Mutating a minibinder against 5-formyltetrahydrofolate cyclo-ligase

The target, 5-formyltetrahydrofolate cyclo-ligase from Hyphomicrobiales: MTPHSLNLEKQRVREAVLAARDALSAEFRMAASDAIEQRVAESLPQISQAIVSGYLSIRSEVNPRDLMQQLADRGHRLCVPAIVAGELEFRQLEAGALLQPQGFGTAAPGPDVAVLRPDIMLVPLAAFDRQGGRMGYGKGFYDRAIARFRADGAPLMTIGLAFSVQEVGAVPMSDHDEPLDMIVTECSTFHRL

The starting binder, 63 residues long: MSEEEKRRRLAIYAVANEIINDAGDELADLDEELGDPELYQIVYKLRDAASDIRKLYKKEARK

Predicted starting complex, target first:
């Protein structure tokens, strides 16, 4: 598949799945978010004081805020991505942090906070498949960050958070797309083989 | 409290959470044009309020 043809296919899939996600009711989202939180908590390795990257959700994304707070209460350190020169830099997130807009509807702590390397990444996505394929929003930020961390020789666990309606049969993937280790929805946990 | 009343309260909390998050999203979009950190702090306070509503939801669901 040519790069142009792959991008058009990705756009079509993304648009369809995001429309389905937007159509979910408030009641469904609330119950689903609780179920996702519980499933992630059950799936985490038994390690103390891990560094966990989360994200400040936008639009109809799965909102990990309460999960992130629960993990912090358990002694884990939190970080969230900032965009620096077109790449993700993961900055420590503490209670009461002053957040600065980063563009694209996102925000992060300022550049004076600690930069962390996550042991566990909570990853937003538009579409996913059962093999760990994921489709983001078209900028490749997470793919490059995951590739960078996977190359540094330290363990990394990547967990996609999604609603079940975001599942597709197969995500169109290129050599630059990084699969996730695990994907958690309100009704299932999928492990990459 | 009846099961019907419990379901109604849960639905109200879910809708309230959505209303507040939607307001935050709209303000964040407006702030993207301004780039005003003070306005974004208001967006973040709305997210905190939505999180508080989610706590009310969880408390009610566990009854």
């Amino acid at each position: 598949m040519t790069p142009h043809s792959l991008n058009l296919e990705k756009q079509r899939v993304r648009e369809a799945v995001l429309a389905a996600r937007d159509a979910l009711s408030a009641e469904f989202r609330m119950a689903a978010s609780d179920a996702i939180e519980q499933r992630v908590a059950e799936s985490l390795p038994q390690i103390s004081q891990a560094i966990v990257s989360g994200y400040l959700s936008i639009r109809s994304e799965v909102n990990p805020r309460d999960l992130m707070q629960q993990l912090a209460d358990r002694g884990h350190r939190l970080c969230v991505p900032a965009i620096v020169a077109g790449e993700l830099e993961f900055r420590q997130l503490e209670a009461g942090a002053l957040l600065q807009p980063q563009g694209f509807g996102t925000a992060a702590p300022g550049p004076d906070v600690a930069v962390l390397r996550p042991d566990i990444m909570l990853v937003p996505l538009a579409a996913f498949d059962r093999q760990g394929g994921r489709m983001g929003y078209g900028k490749g930020f997470y793919d490059r960050a995951i590739a960078r961390f996977r190359a540094d020789g330290a363990p990394l666990m990547t967990i996609g958070l999604a609603f079940s309606v975001q599942e597709v049969g197969a995500v169109p993937m290129s050599d630059h797309d990084e699969p996730l280790d695990m994907i958690v929805t309100e009704c299932s946990t999928f492990h990459r083989l | 409290m009846s099961e019907e009343e419990k379901r109604r309260r849960l639905a109200i909390y879910a809708v309230a959470n959505e209303i507040i998050n939607d307001a935050g999203d709209e303000l964040a979009d407006l702030d993207e044009e301004l780039g005003d950190p003070e306005l974004y702090q208001i967006v973040y306070k709305l997210r905190d309020a939505a999180s508080d509503i989610r706590k009310l939801y969880k408390k009610e669901a566990r009854k």

The site on the target has three parts. One is a helix presenting Ala26, Glu27, Met30, Ala31, Asp34 and Glu37. Next to it is a charged patch made by Arg65 and Asp66, and beyond that a largely nonpolar stretch of loop and strand running from Leu98 to Ala107. The binder lies across these with two helices. Its first helix touches the target's Ala26, Glu27 and Met30, while its second runs from the nonpolar stretch over the charged patch to the target's helix.

All the structures and binding outcomes here come from computer prediction, and none is an experimental measurement. Each step mutates the binder and is compared with the current lead, which at first is the starting design.

Step 1 changes Pro37 to Ala, with no predicted effect on binding to speak of. The proline, at the start of the binder's second helix, only grazes the target's Pro101. Alanine grazes the target's Leu99 as well, but a methyl group probably reaches too little surface to matter. The proline stays.

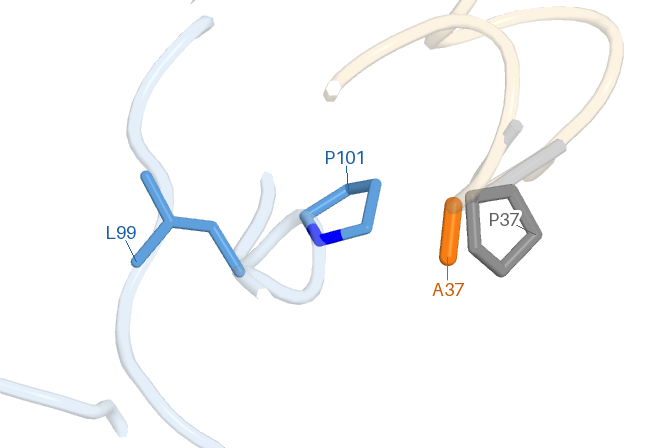
Pro37 to Ala beside the target's Leu99 and Pro101, with the old side chain in gray, the new one in orange and target residues in blue. The close-ups each come from a single predicted structure, whose polar contacts are dashed; the discussion ignores those that don't recur across predictions.

Step 2, Glu18 to Asn, leaves predicted binding about where it was. Both side chains rest against the target's Ala26 from the first helix, so that contact does not seem to need a charge. The binder's Arg54 also picks up a contact with the target's Ser33, but the current lead is unchanged.

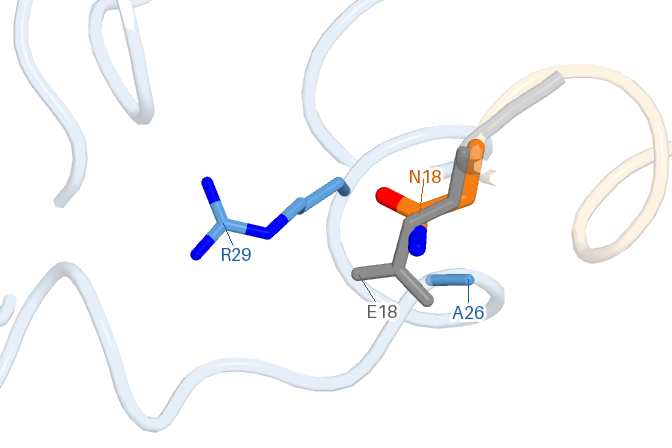
Glu18 to Asn, with the target's Ala26 and Arg29.

Step 3 combines Ala14 to Leu with Arg54 to Trp, and the pair is predicted to diminish binding. Ala14 sits against the target's Ala26, Glu27 and Met30, while Arg54 forms salt bridges with the target's Glu37 and Asp66. The mutant cannot be placed on the target with confidence, so there are no new contacts to read. Leucine may crowd a tight spot, and tryptophan cannot pair with acids as arginine does, but either could be responsible. Neither is kept.

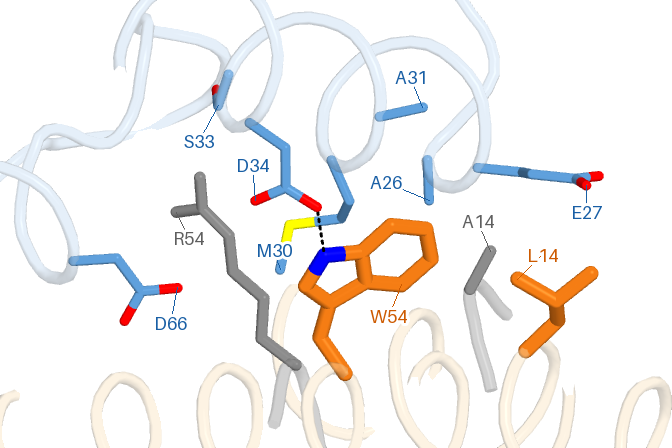
Ala14 to Leu and Arg54 to Trp, with target residues including Ala26, Glu27, Met30, Asp34 and Asp66.

In step 4, Tyr44 to Asp is predicted to boost binding. The tyrosine, midway along the second helix, lies against the target's Arg65 and Leu99. Aspartate gives up that packing and forms a salt bridge with Arg65, which the binder's Asp48 also engages in the starting design. The likely lesson is that this arginine is better met by a negative charge than by a ring. Further along, the binder's Arg54 trades a hydrogen bond to the backbone of the target's Asn63 for a salt bridge with the target's Asp34. This variant becomes the current lead.

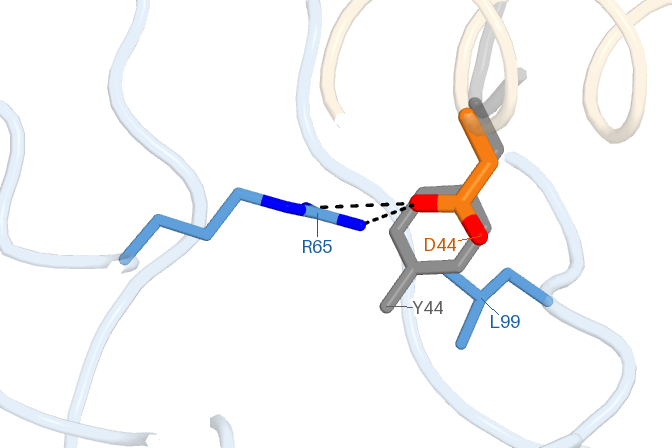
Tyr44 to Asp, with the target's Arg65 and Leu99.

Step 5 tries Gln41 to Trp, and the prediction is diminished binding. Glutamine does two jobs from the second helix, touching the target's Leu98 and hydrogen bonding to the backbone of its Leu99. Tryptophan keeps only the first. The binder's Asp25 also loses a hydrogen bond to the backbone of the target's Arg59. Even beside two leucines, a large ring apparently cannot replace a well-placed amide, so Gln41 stays.

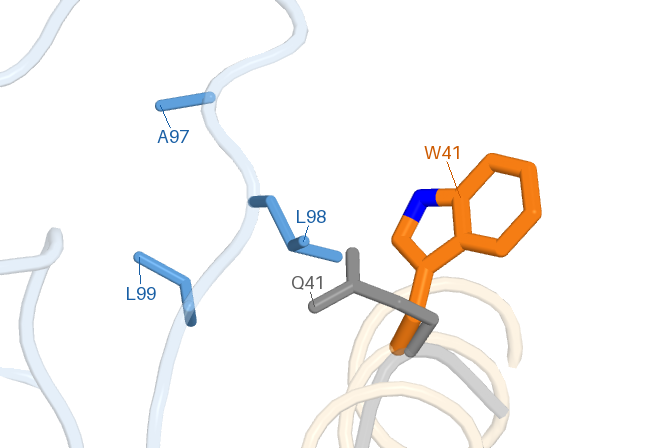
Gln41 to Trp, with the target's Ala97, Leu98 and Leu99.

Step 6 is Asp25 to Asn, which is predicted to make little difference to binding. From the first helix, either residue hydrogen bonds to the backbone of the target's Arg59, an interaction that needs no formal charge. A new hydrogen bond from the binder's Arg47 to the backbone of the target's Ser57 brings no clear gain, and the mutation is set aside.

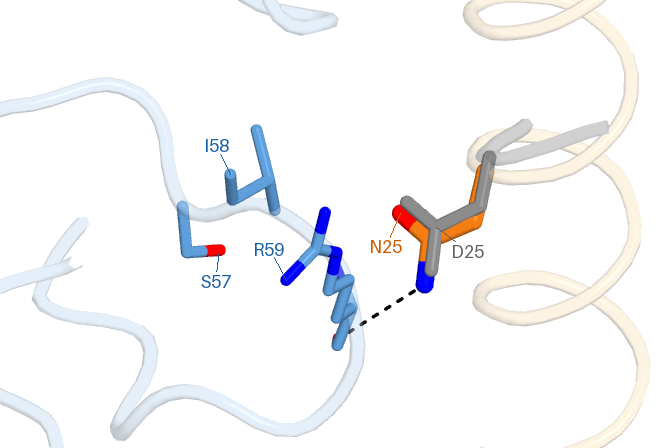
Asp25 to Asn, with the target's Ser57, Ile58 and Arg59.

With Arg54 to Lys in step 7, predicted binding holds steady. In the current lead this second-helix arginine reaches three target acids, Asp34, Glu37 and Asp66, and also touches the target's Met30 and Ser33. Lysine keeps Met30 and the salt bridges with Asp34 and Asp66 but lets the rest go, and the binder's Ala14 slips off Met30. A long, positively charged side chain seems to be enough, whatever its exact partners. The current lead keeps its arginine.

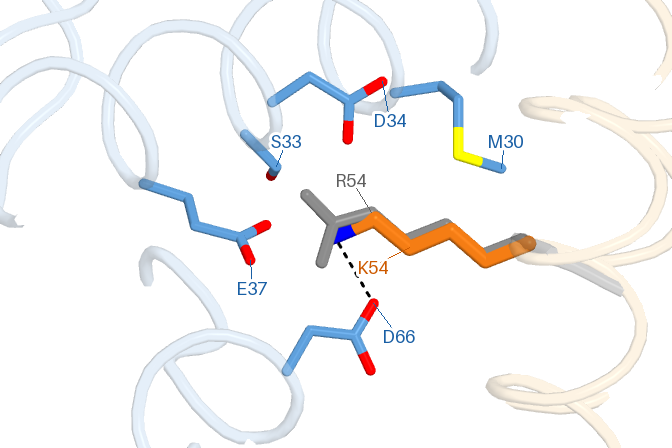
Arg54 to Lys, with the target's Met30, Ser33, Asp34, Glu37 and Asp66.

Step 8, Tyr40 to Glu, is predicted to diminish binding. This tyrosine, early in the second helix, covers the target's Leu99, Pro101 and Ala107, and glutamate only skims the first two. The binder also loses the Asp44 salt bridge with the target's Arg65, along with the hydrogen bonds that Asp25 and Glu32 make to the target's backbone. Unlike position 44, this position packs on nonpolar residues alone, so the acid probably sacrifices buried surface and gets nothing back. Tyr40 is retained.

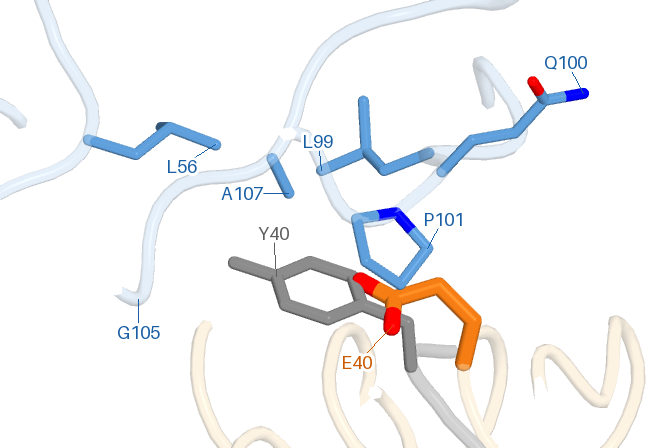
Tyr40 to Glu, with target residues including Leu99, Pro101 and Ala107.

Step 9 replaces Asp36 with Val and is roughly neutral for predicted binding. The position is in the loop between the binder's helices, and neither residue holds a lasting contact with the target. The binder's Asp25 loses its hydrogen bond and Arg54 its salt bridges with the target's Asp34 and Glu37, yet the outcome hardly moves, which the contacts do not explain. The valine is not carried forward.

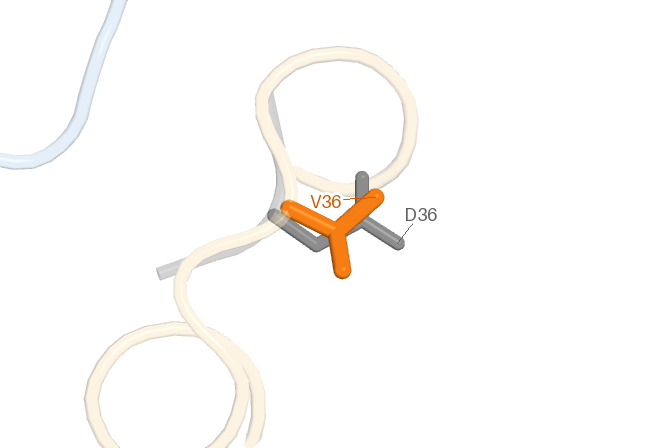
Asp36 to Val, with no target residue near enough to draw.

Step 10 changes Tyr57 to Trp, for a predicted boost in binding. Near the end of the second helix, tyrosine touches only the target's Met30. The larger indole spreads over the target's Met30, Ala31 and Asp34, plausibly burying more of that helix face. The charges around it rearrange as well: the binder's Arg62 now pairs with the target's Asp34, while Arg54 and Lys58 release it. Trp57 joins Asp44 in the current lead.

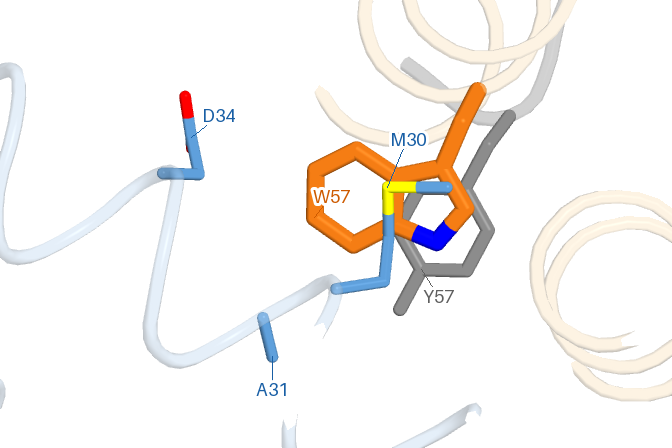
Tyr57 to Trp, with the target's Met30, Ala31 and Asp34.

Step 11 makes two mutations, Pro37 to Val and Arg54 to Lys, which together are predicted to boost binding. Where proline hardly reaches the target's Pro101, valine packs against the target's Leu98 and Gln100. Lysine keeps the arginine's contacts with the target's Met30, Glu37 and Asp66. Elsewhere the binder's Asp44 adds a backbone hydrogen bond with the target's Arg65, and Lys58 loses its salt bridge with the target's Asp66. The branched valine is an appealing explanation, since lysine was neutral in step 7, but valine is not tested alone and the credit belongs to the pair. Both go into the current lead.

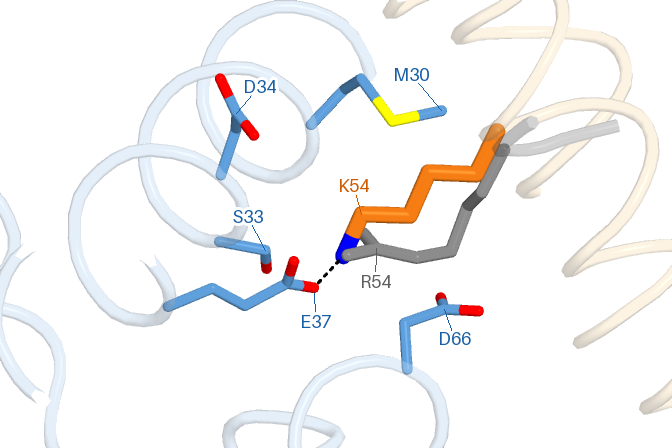
Arg54 to Lys, with the target's Met30, Ser33, Asp34, Glu37 and Asp66.

Step 12 returns to Asp25 to Asn, and predicted binding is essentially unchanged. In this background both residues merely brush the target's Arg59, suggesting that the position lies at the fringe of the interface. Asp25 stays.

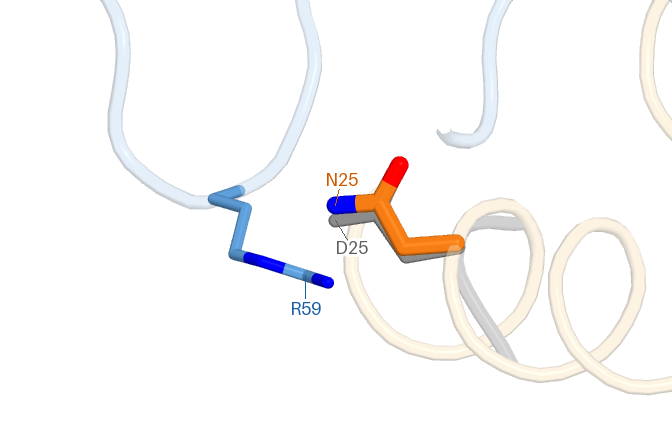
Asp25 to Asn, with the target's Arg59.

In step 13, Glu32 to His is predicted neither to boost nor to diminish binding appreciably. The glutamate, late in the first helix, hydrogen bonds to the backbone of the target's Gly105, whereas histidine makes no persistent contact. That bond, to an exposed loop, is probably worth little. The current lead stands.

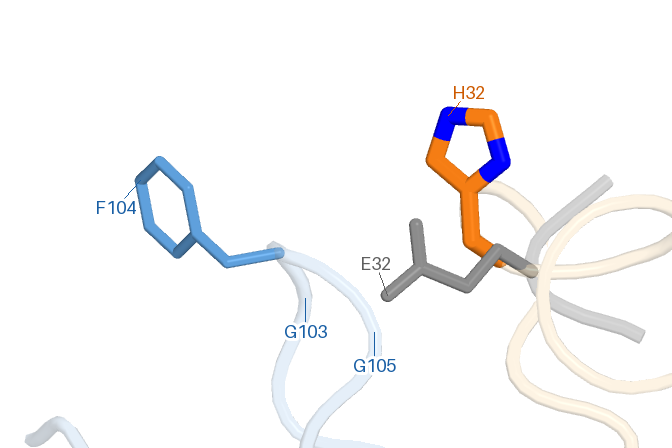
Glu32 to His, with the target's Gly103, Phe104 and Gly105.

Step 14 pairs Lys54 to Arg with Lys58 to Tyr, and is predicted to diminish binding sharply. Arginine keeps the salt bridges with the target's Glu37 and Asp66 and adds contacts with its Ser33. Tyrosine, a turn further along the helix, rests on the target's Asp34 and offers the target's Glu37 a hydrogen bond where lysine had a salt bridge. The binder's Asp44 also loses its backbone hydrogen bond. Removing a positive charge beside these acids is a plausible cause, especially as arginine served in earlier leads, but this step cannot separate the two mutations. Both are dropped.

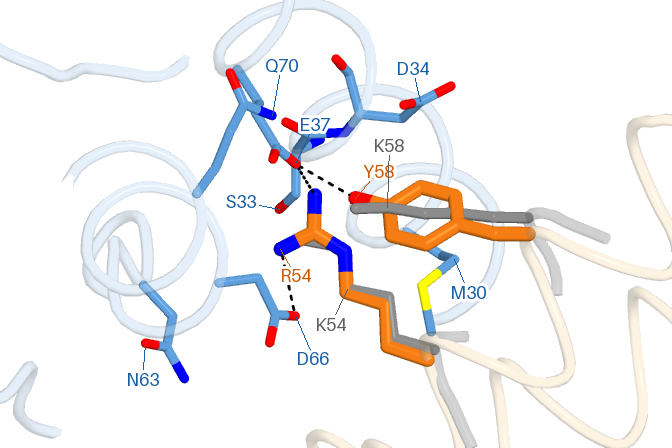
Lys54 to Arg and Lys58 to Tyr, with target residues including Ser33, Asp34, Glu37 and Asp66.

Step 15, Glu32 to Gln, comes out about level in predicted binding. Glutamine lies against the target's Gly103 and Gly105 instead of hydrogen bonding to the Gly105 backbone. As with histidine, the position appears tolerant, and the glutamate remains.

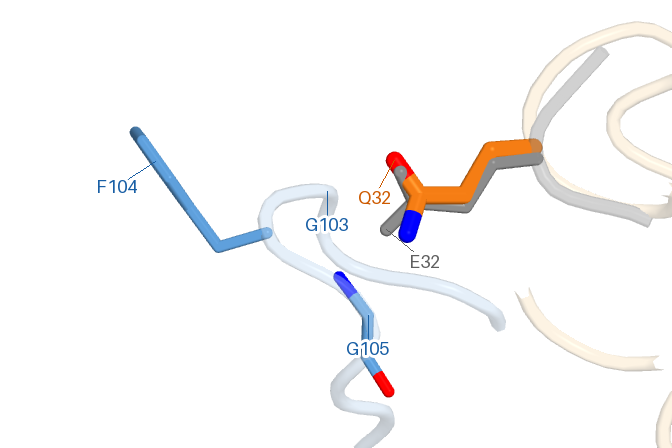
Glu32 to Gln, with the target's Gly103, Phe104 and Gly105.

Step 16 mutates Lys58 to Pro, and binding is predicted to be greatly diminished. The salt bridge with the target's Glu37 disappears, and proline makes no stable contact of its own. Lacking a backbone NH, it may also distort the end of the helix. The neighbors do shift: the binder's Trp57 comes off the target's Met30 and Lys54 loses the target's Glu37, while the binder's Lys59 and Arg62 move onto Glu37 and Met30 respectively. Those replacements evidently fall short, and Lys58 is kept.

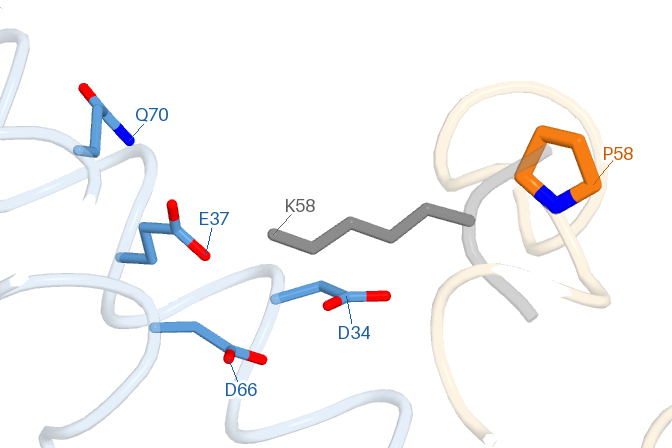
Lys58 to Pro, with the target's Asp34, Glu37, Asp66 and Gln70.

Step 17 introduces Glu18 to Asp and Trp57 to Tyr, a combination predicted to diminish binding by a wide margin. Aspartate preserves both of the glutamate's contacts, packing on the target's Ala26 and forming a salt bridge with its Arg29. Tyrosine holds the target's Met30 but loses Ala31 and Asp34. The binder's Lys58 takes over the Asp34 salt bridge from Arg62, and Asp44 loses its backbone hydrogen bond. The contacts point toward position 57, though a double mutant cannot settle that. Neither mutation is adopted.

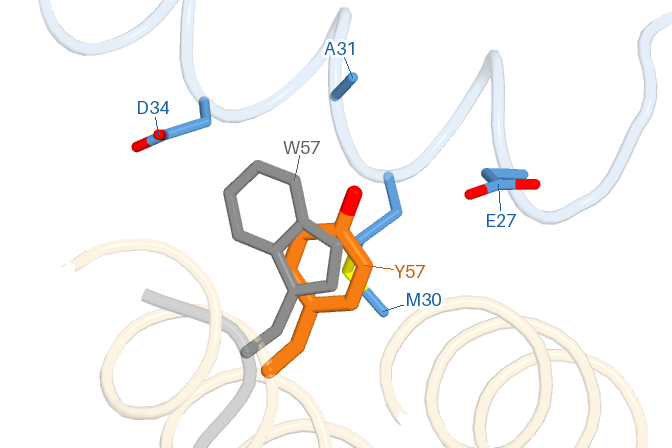
Glu18 to Asp and Trp57 to Tyr, with the target's Glu27, Met30, Ala31 and Asp34.

Step 18 makes Trp57 to Tyr on its own, and this too is predicted to diminish binding steeply. Again the smaller ring reaches only the target's Met30, and the binder's Lys58 replaces Arg62 at the target's Asp34. This mutation is therefore enough for a large loss without any change at position 18. It agrees with step 10 and supports the idea that the indole's broader coverage matters. Trp57 stays.

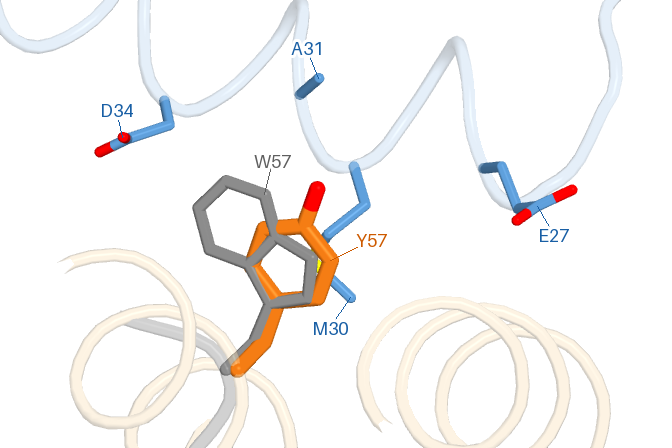
Trp57 to Tyr, with the target's Glu27, Met30, Ala31 and Asp34.

The best design overall is the lead from step 11, carrying Pro37 to Val, Tyr44 to Asp, Arg54 to Lys and Tyr57 to Trp. It is predicted to bind far better than the starting design, and its interface is modelled with confidence.

Its sequence: MSEEEKRRRLAIYAVANEIINDAGDELADLDEELGDVELYQIVDKLRDAASDIKKLWKKEARK

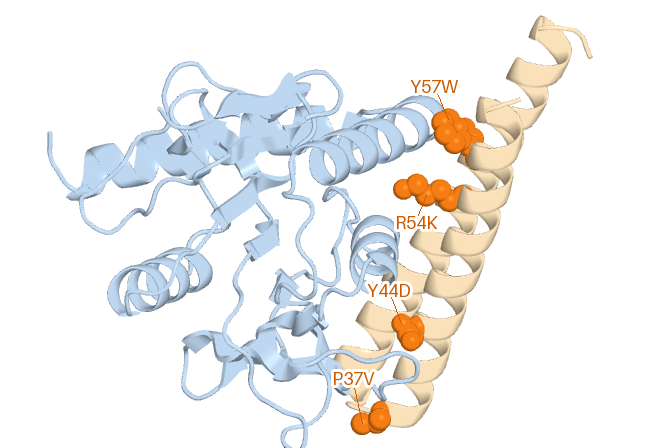
The whole final complex, with the target in pale blue, the binder in pale orange and the side chains that differ from the start as orange spheres.

For this target, the predictions favor a binder whose second helix matches each part of the site in turn. Against the target's Leu98 to Ala107 stretch, they favor an aromatic ring at binder position 40 and a glutamine at 41 that can reach the backbone. Valine at 37 adds packing there, though its benefit is seen only together with Lys54. Opposite the target's Arg65 they favor an acid at 44, alongside the untested Asp48. The target's Glu37 and Asp66 suit long, positive side chains, with lysine or arginine at binder position 54 and lysine at 58. The clearest preference is for tryptophan at 57, lying across the target's Met30, Ala31 and Asp34.

Binder positions 18, 25, 32 and 36 tolerate the single substitutions tried and show no predicted gain from them. What the predictions disfavor is an acid at 40, tryptophan at 41, going back to tyrosine at 57 and proline at 58. Two pairs are also best avoided, Leu14 with Trp54 and Arg54 with Tyr58, although the blame within each remains unassigned.